Designing a nanobody against a TubC N-terminal docking domain-containing protein

A tyrosine on a short strand, with several aspartates nearby, marks the site this nanobody covers. The target is a TubC N-terminal docking domain-containing protein from unclassified Autographiviridae, and the sequence used may be a single domain of it.

Target sequence: MITQKDLFARVQALGLTIRKTEGGDYRIAYPFPPGGPLPMRHALKIKERIEAMAAYTDDRDDAYGTAIHMSKPAAVAAAHKALLAAG

Starting nanobody: QVQLQESGGGLVQAGGSLRLSCAASGSISGITQYGWYRQAPGKEREFVAAITRRGSTKYADSVKGRFTISRDNAKNTVYLQMNSLKPEDTAVYYCAVRPRGQPFLSYWGQGTQVTVSS

Every structure and outcome here comes from a prediction model, and none is measured. Numbering is sequential along each chain, with no antibody scheme, and residues belong to the nanobody unless marked as the target's. Each variant is built from and compared with the reference, the best design so far.

1. What happens with serine in place of Lys58 in CDR2, plus asparagine in place of Gly101 and arginine in place of Gln102 in CDR3? Result: predicted affinity is higher, and this variant becomes the reference. Asn101 keeps glycine's backbone hydrogen bond to target Asp62, adds others to target Thr66 and His69, and rests against target Gly65. Position 58 shifts from target Glu51 to target Tyr56, while 102 remains peripheral. A better grip on the helix may explain the gain, though no mutation is tested alone.

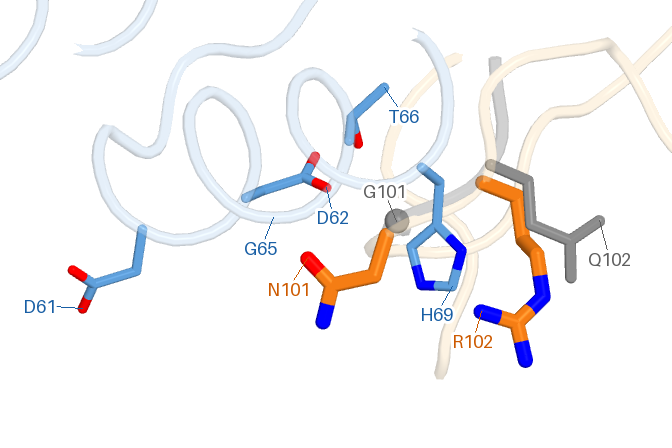
Asparagine in place of Gly101 and arginine in place of Gln102, with old side chains gray, new ones orange, and target Asp62, Thr66 and His69 blue. Here and below, any dashes link polar atoms that lie close in one sampled model; a bond that most other predictions lack is treated as absent in the text.

2. How does the design respond to arginine in place of Gln33 in CDR1 and methionine in place of Asn101? Result: predicted affinity is much lower. In the reference, Gln33 hydrogen-bonds to the backbone of target Tyr56, and Asn101 lies against target Gly65. Longer side chains may not fit so near the target's main chain, but the variant cannot be placed reliably enough to check.

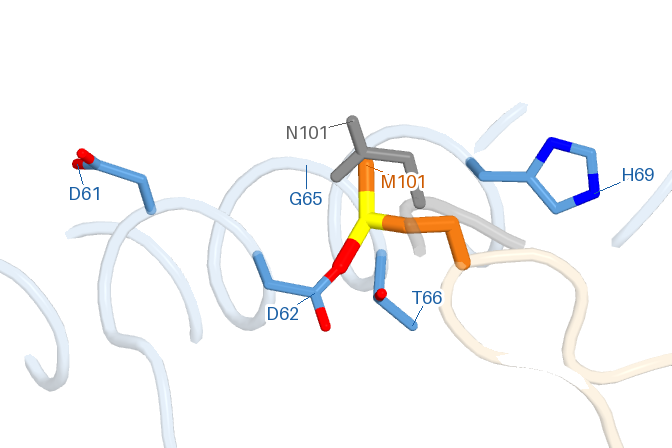
Methionine in place of Asn101, with target Asp62, Gly65 and Thr66.

3. What about asparagine in place of Thr32, isoleucine in place of Gln33 and tyrosine in place of Thr52? Result: the variant has far lower predicted affinity. Its binding geometry is uncertain. Thr32 had bonded to target Asp62 and Thr52 to target Asp25. Isoleucine cannot supply the side-chain hydrogen bond of Gln33, and a ring at 52 may crowd the neighbouring target strand.

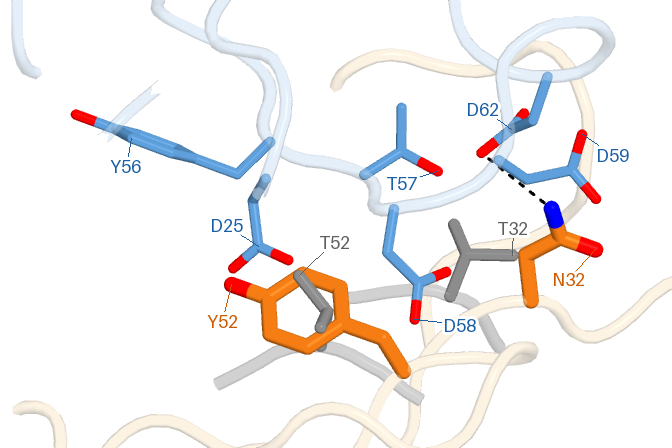
Tyrosine in place of Thr52 and asparagine in place of Thr32, with target Asp25, Tyr56 and Asp62.

4. What follows from tyrosine in place of Arg54, serine in place of Arg98 and tyrosine in place of Phe104? Result: much lower predicted affinity, with no dependable model of the complex. Arg54 had contacted target Asp58, Arg98 had formed a salt bridge with target Asp62, and Phe104 had touched target Met53. Removing two positive charges from an acidic site is a plausible cause.

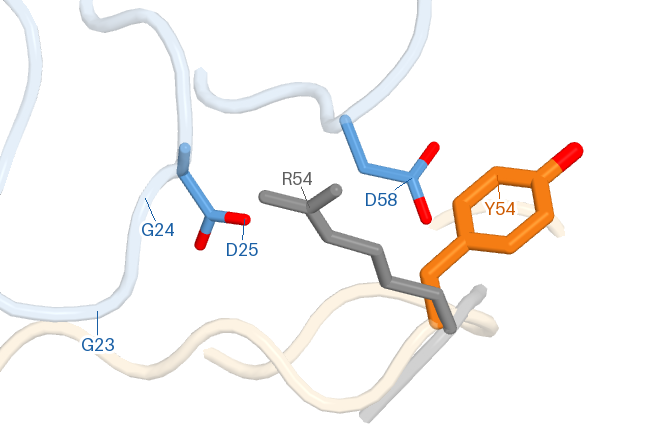
Tyrosine in place of Arg54, overlaid on the reference pose, with target Gly24, Asp25 and Asp58.

5. What is the effect of aspartate in place of Arg53 and leucine in place of Arg100? Result: predicted affinity is far lower. The model settles on no clear arrangement, but in the reference these arginines form salt bridges with target Asp58 and Asp59, respectively. Leucine has no charge to offer, and aspartate probably turns attraction into repulsion.

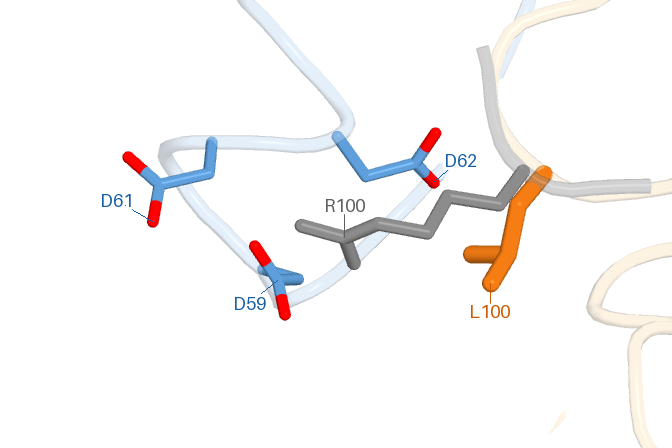
Leucine in place of Arg100, with target Asp59, Asp61 and Asp62.

6. How do arginine in place of Thr57, valine in place of Asn101 and tryptophan in place of Arg102 fare? Result: predicted affinity is lower. Val101 retains the backbone bond to target Asp62 but loses those to target Thr66 and His69. Arg57 finds no lasting partner, and Trp102 only grazes target Lys72. Branched valine may seat the loop less well, with little gained elsewhere to compensate.

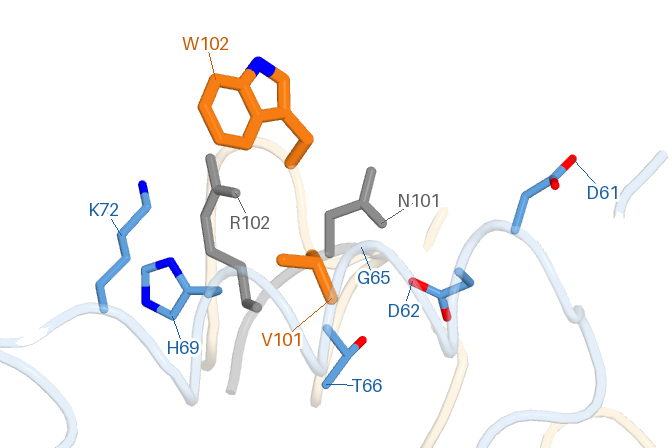
Valine in place of Asn101 and tryptophan in place of Arg102, with target Asp62, Thr66, His69 and Lys72.

7. What comes of threonine in place of Ser56, asparagine in place of Ser58 and alanine in place of Pro103? Result: higher predicted affinity, so all three mutations enter the reference. Thr56 preserves the hydrogen bond to target Asp25, and Asn58 adds bonds to target Thr21 and Asp25. Ala103 still lies against target His69 and Met70, and its backbone now bonds to that histidine. Unlike proline, alanine has a backbone NH and more freedom, which may allow this. Either loop could contribute to the gain.

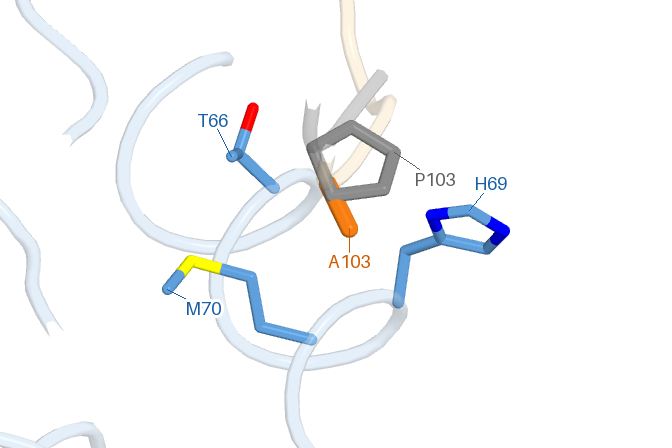
Alanine in place of Pro103, with target Thr66, His69 and Met70.

8. What changes with leucine in place of Asn58 and methionine in place of Arg102? Result: predicted affinity is lower. Met102 touches target His69 as arginine did. Leu58 stays against target Tyr56 but cannot hydrogen-bond to target Thr21 or Asp25, which suggests that this spot prefers a polar group.

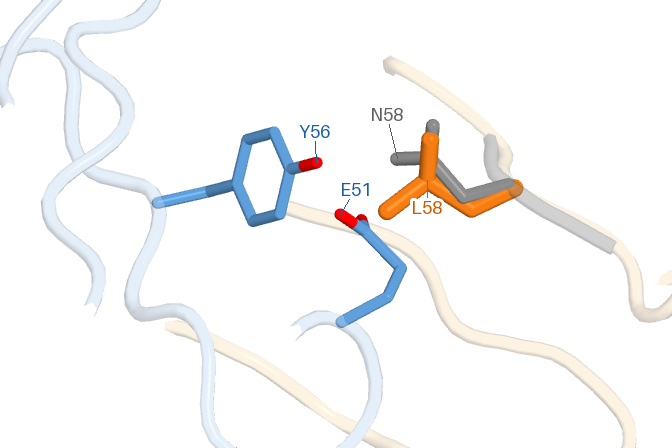
Leucine in place of Asn58, with the reference overlaid on the new pose, near target Glu51 and Tyr56.

9. Where do valine in place of Ala50, lysine in place of Arg102 and serine in place of Ala103 lead? Result: to lower predicted affinity. Val50 still meets target Tyr56, Lys102 still meets target His69, and Ser103 even adds a hydrogen bond to that histidine. Thr52 loses its hold on target Thr57 and Asp58, but the contacts of the mutated residues themselves do not explain the decline.

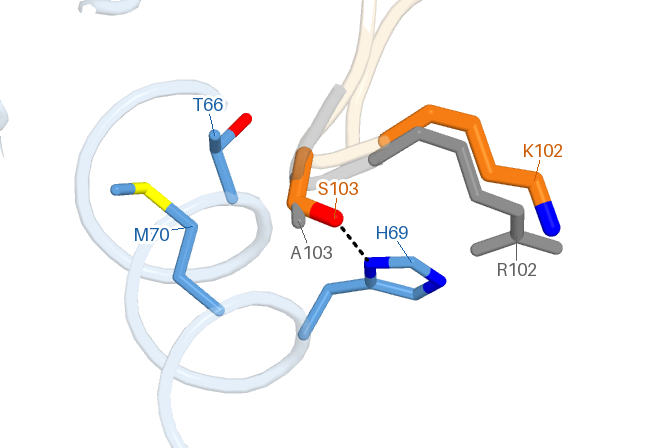
Serine in place of Ala103 and lysine in place of Arg102, with target Thr66, His69 and Met70.

10. What happens with leucine in place of Arg54, threonine in place of Arg102 and leucine in place of Phe104? Result: predicted affinity is much lower. Leu54 remains beside target Asp58 but loses the salt bridge and backbone bond to it. Thr102 only brushes the helix, and Leu104 gives up the ring's contacts with target Met53, Ala75 and Ala79. Lost charge pairing and lost hydrophobic contact may both matter.

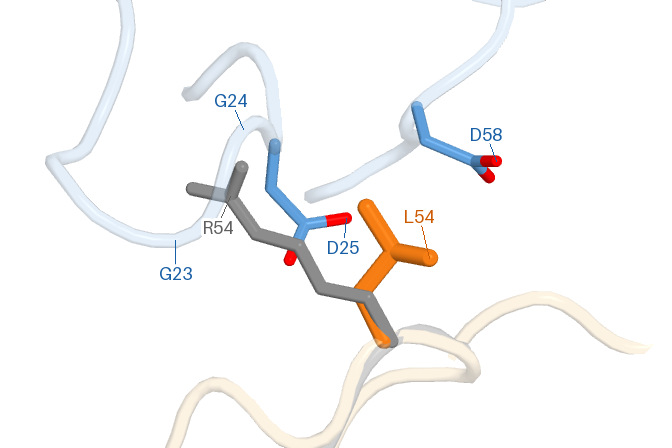
Leucine in place of Arg54, with the reference overlaid on the new pose, near target Gly24, Asp25 and Asp58.

11. How about valine in place of Thr52, lysine in place of Arg53 and lysine in place of Arg102? Result: predicted affinity is essentially unchanged, and the reference stays. Valine, similar in shape to threonine, loses the hydrogen bond to target Asp58 but adds contact with target Asp25 and Tyr56, perhaps an even trade. Both lysines preserve the charge and modest contacts of the arginines.

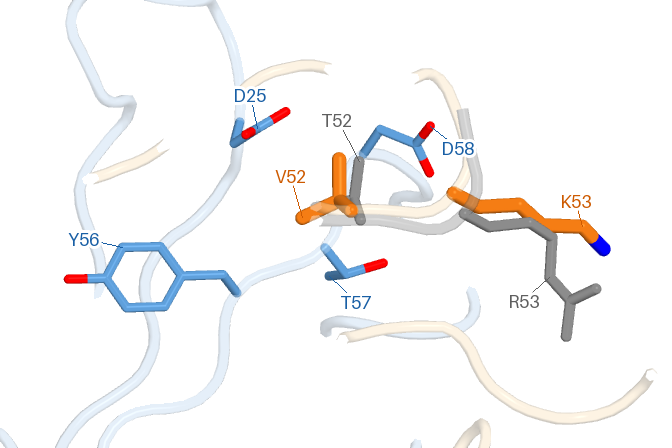
Valine in place of Thr52 and lysine in place of Arg53, with target Asp25, Tyr56 and Asp58.

12. What do arginine in place of Gln33, methionine in place of Arg54 and histidine in place of Arg100 do? Result: they leave predicted affinity far lower. No trustworthy structure emerges. Methionine and a mostly neutral histidine are unlikely to replace the salt bridges to target Asp58 and Asp59, and Arg33 may disturb the fit against target Ala55 and Tyr56.

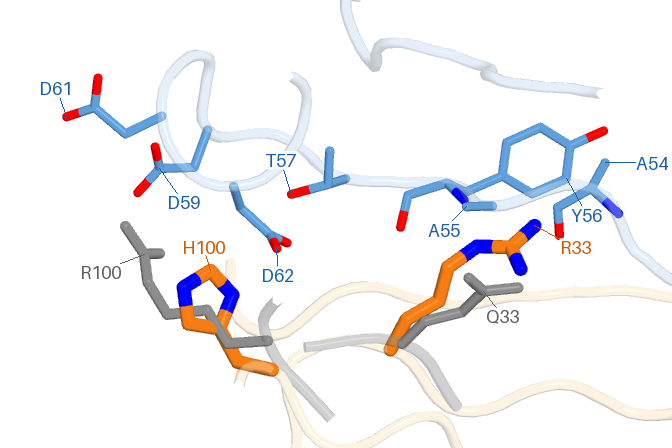
Arginine in place of Gln33 and histidine in place of Arg100, overlaid on the reference pose, with target Ala55, Tyr56 and Asp59.

13. What is the outcome with alanine in place of Gln33, glycine in place of Asn58 and phenylalanine in place of Asn101? Result: predicted affinity is much lower. The nanobody's placement is unresolved. The first two mutations remove amides that bonded to target Tyr56, Thr21 and Asp25, while the third may put too much bulk against target Gly65.

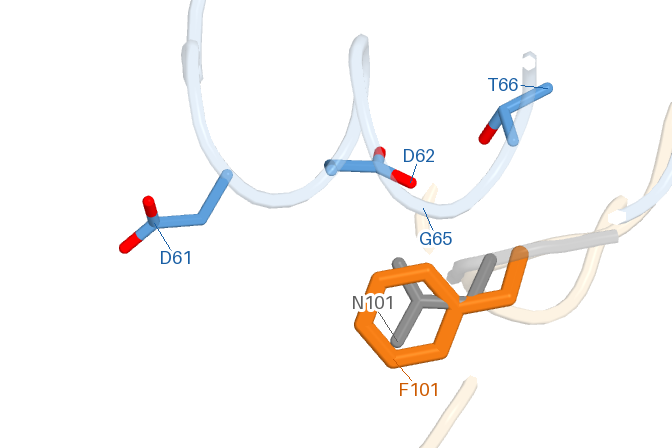
Phenylalanine in place of Asn101, with target Asp62, Gly65 and Thr66.

14. How does a variant with histidine in place of Thr52, lysine in place of Arg54 and isoleucine in place of Ala103 compare? Result: its predicted affinity is far lower. The new contacts are too uncertain to read. Thr52 and Arg54 had both bonded to target Asp58, and Ala103 to target His69. Bulk at 52 or 103 could be responsible, as could lysine's lack of arginine's broad hydrogen-bonding tip.

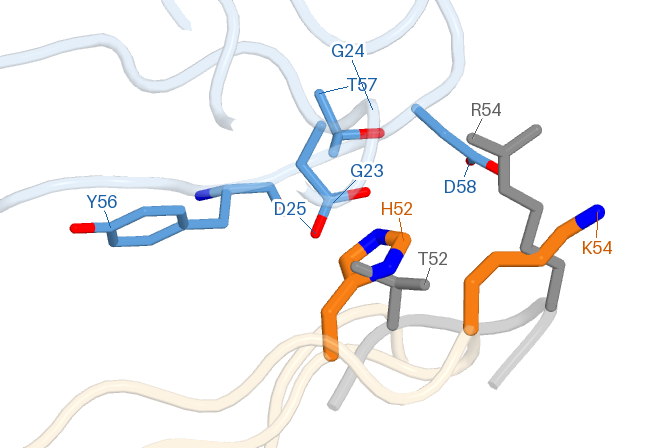
Histidine in place of Thr52 and lysine in place of Arg54, with target Asp25, Tyr56 and Asp58.

15. What about phenylalanine in place of Arg54, leucine in place of Thr56 and lysine in place of Arg100? Result: much lower predicted affinity, without a convincing bound structure. Lysine could in principle still pair with target Asp59. The likelier cost is that target Asp58 and Asp25 would face nonpolar groups where Arg54 and Thr56 offered a charge and a hydroxyl.

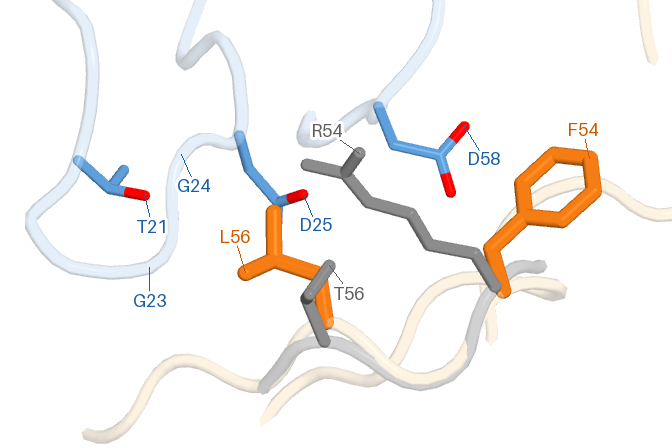
Phenylalanine in place of Arg54 and leucine in place of Thr56, overlaid on the reference pose, with target Asp25 and Asp58.

16. What follows from tyrosine in place of Thr56 and asparagine in place of Phe104? Result: predicted affinity is lower. The new tyrosine leans on target Thr21 and Tyr56 but forfeits threonine's bond to target Asp25. Asn104 loses touch with target Met53, Ala75 and Ala79, a nonpolar patch probably ill suited to a short amide.

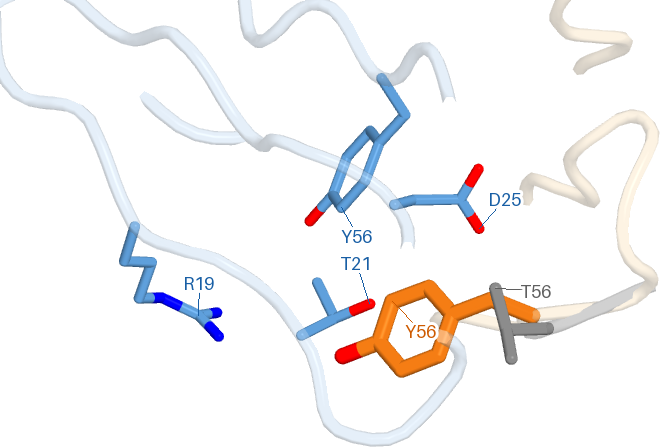
Tyrosine in place of Thr56, with the reference overlaid on the new pose, near target Thr21, Asp25 and Tyr56.

17. What is the effect of serine in place of Thr52 and phenylalanine in place of Leu105? Result: predicted affinity is much higher, and both mutations are kept. Ser52 hydrogen-bonds to target Asp25, whereas threonine bonded to target Asp58. Arg54 gains a bond to the backbone of target Gly23 and contact with target Gly24, although Thr32 lets go of target Asp62. The smaller serine may let CDR2 settle more closely. Phe105 has no consistent target contact, but it could help indirectly.

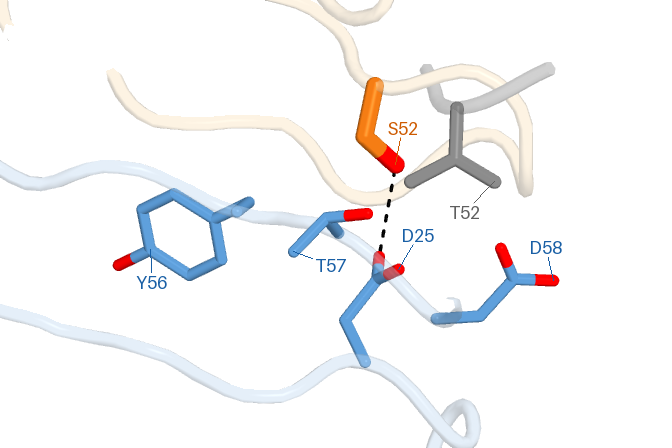
Serine in place of Thr52, with target Asp25, Tyr56 and Asp58.

This last variant is the best design overall, with much higher predicted affinity than the start and a confidently modelled interface. It carries Ser52, Thr56, Asn58, Asn101, Arg102, Ala103 and Phe105.

Final nanobody: QVQLQESGGGLVQAGGSLRLSCAASGSISGITQYGWYRQAPGKEREFVAAISRRGTTNYADSVKGRFTISRDNAKNTVYLQMNSLKPEDTAVYYCAVRPRNRAFFSYWGQGTQVTVSS

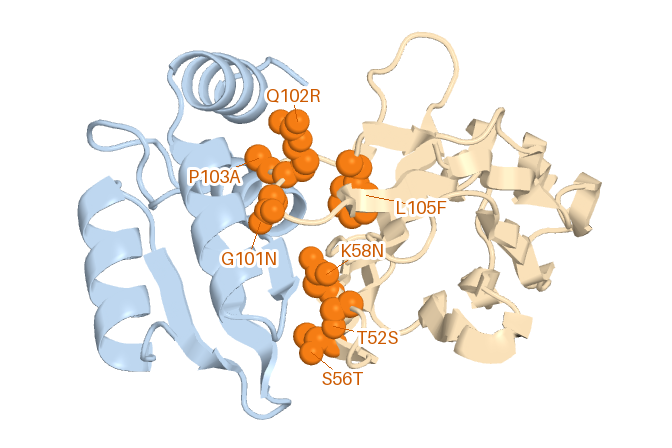
The final complex, with the target pale blue, the nanobody pale orange and side chains that differ from the start as orange spheres.

What does this target want from a binder? The predictions favor arginines at 54 and 100, paired with target Asp58 and Asp59, and Gln33 and Arg98 bonding to the backbone of target Tyr56. They favor small hydroxyl side chains at 52 and 56 beside target Asp25, and an amide at 58, which in the final model bonds to target Glu51. Along the helix, compact Asn101 and Ala103 make backbone bonds to target Asp62, Thr66 and His69, while Phe104 covers target Met53 and Ala75.

Because the mutations come in groups, the warnings rest on recurring patterns. The predictions argue against replacing Gln33, Arg54, Arg100 or Phe104, putting a ring at 52, or introducing hydrophobic side chains at 56, 58 or 101.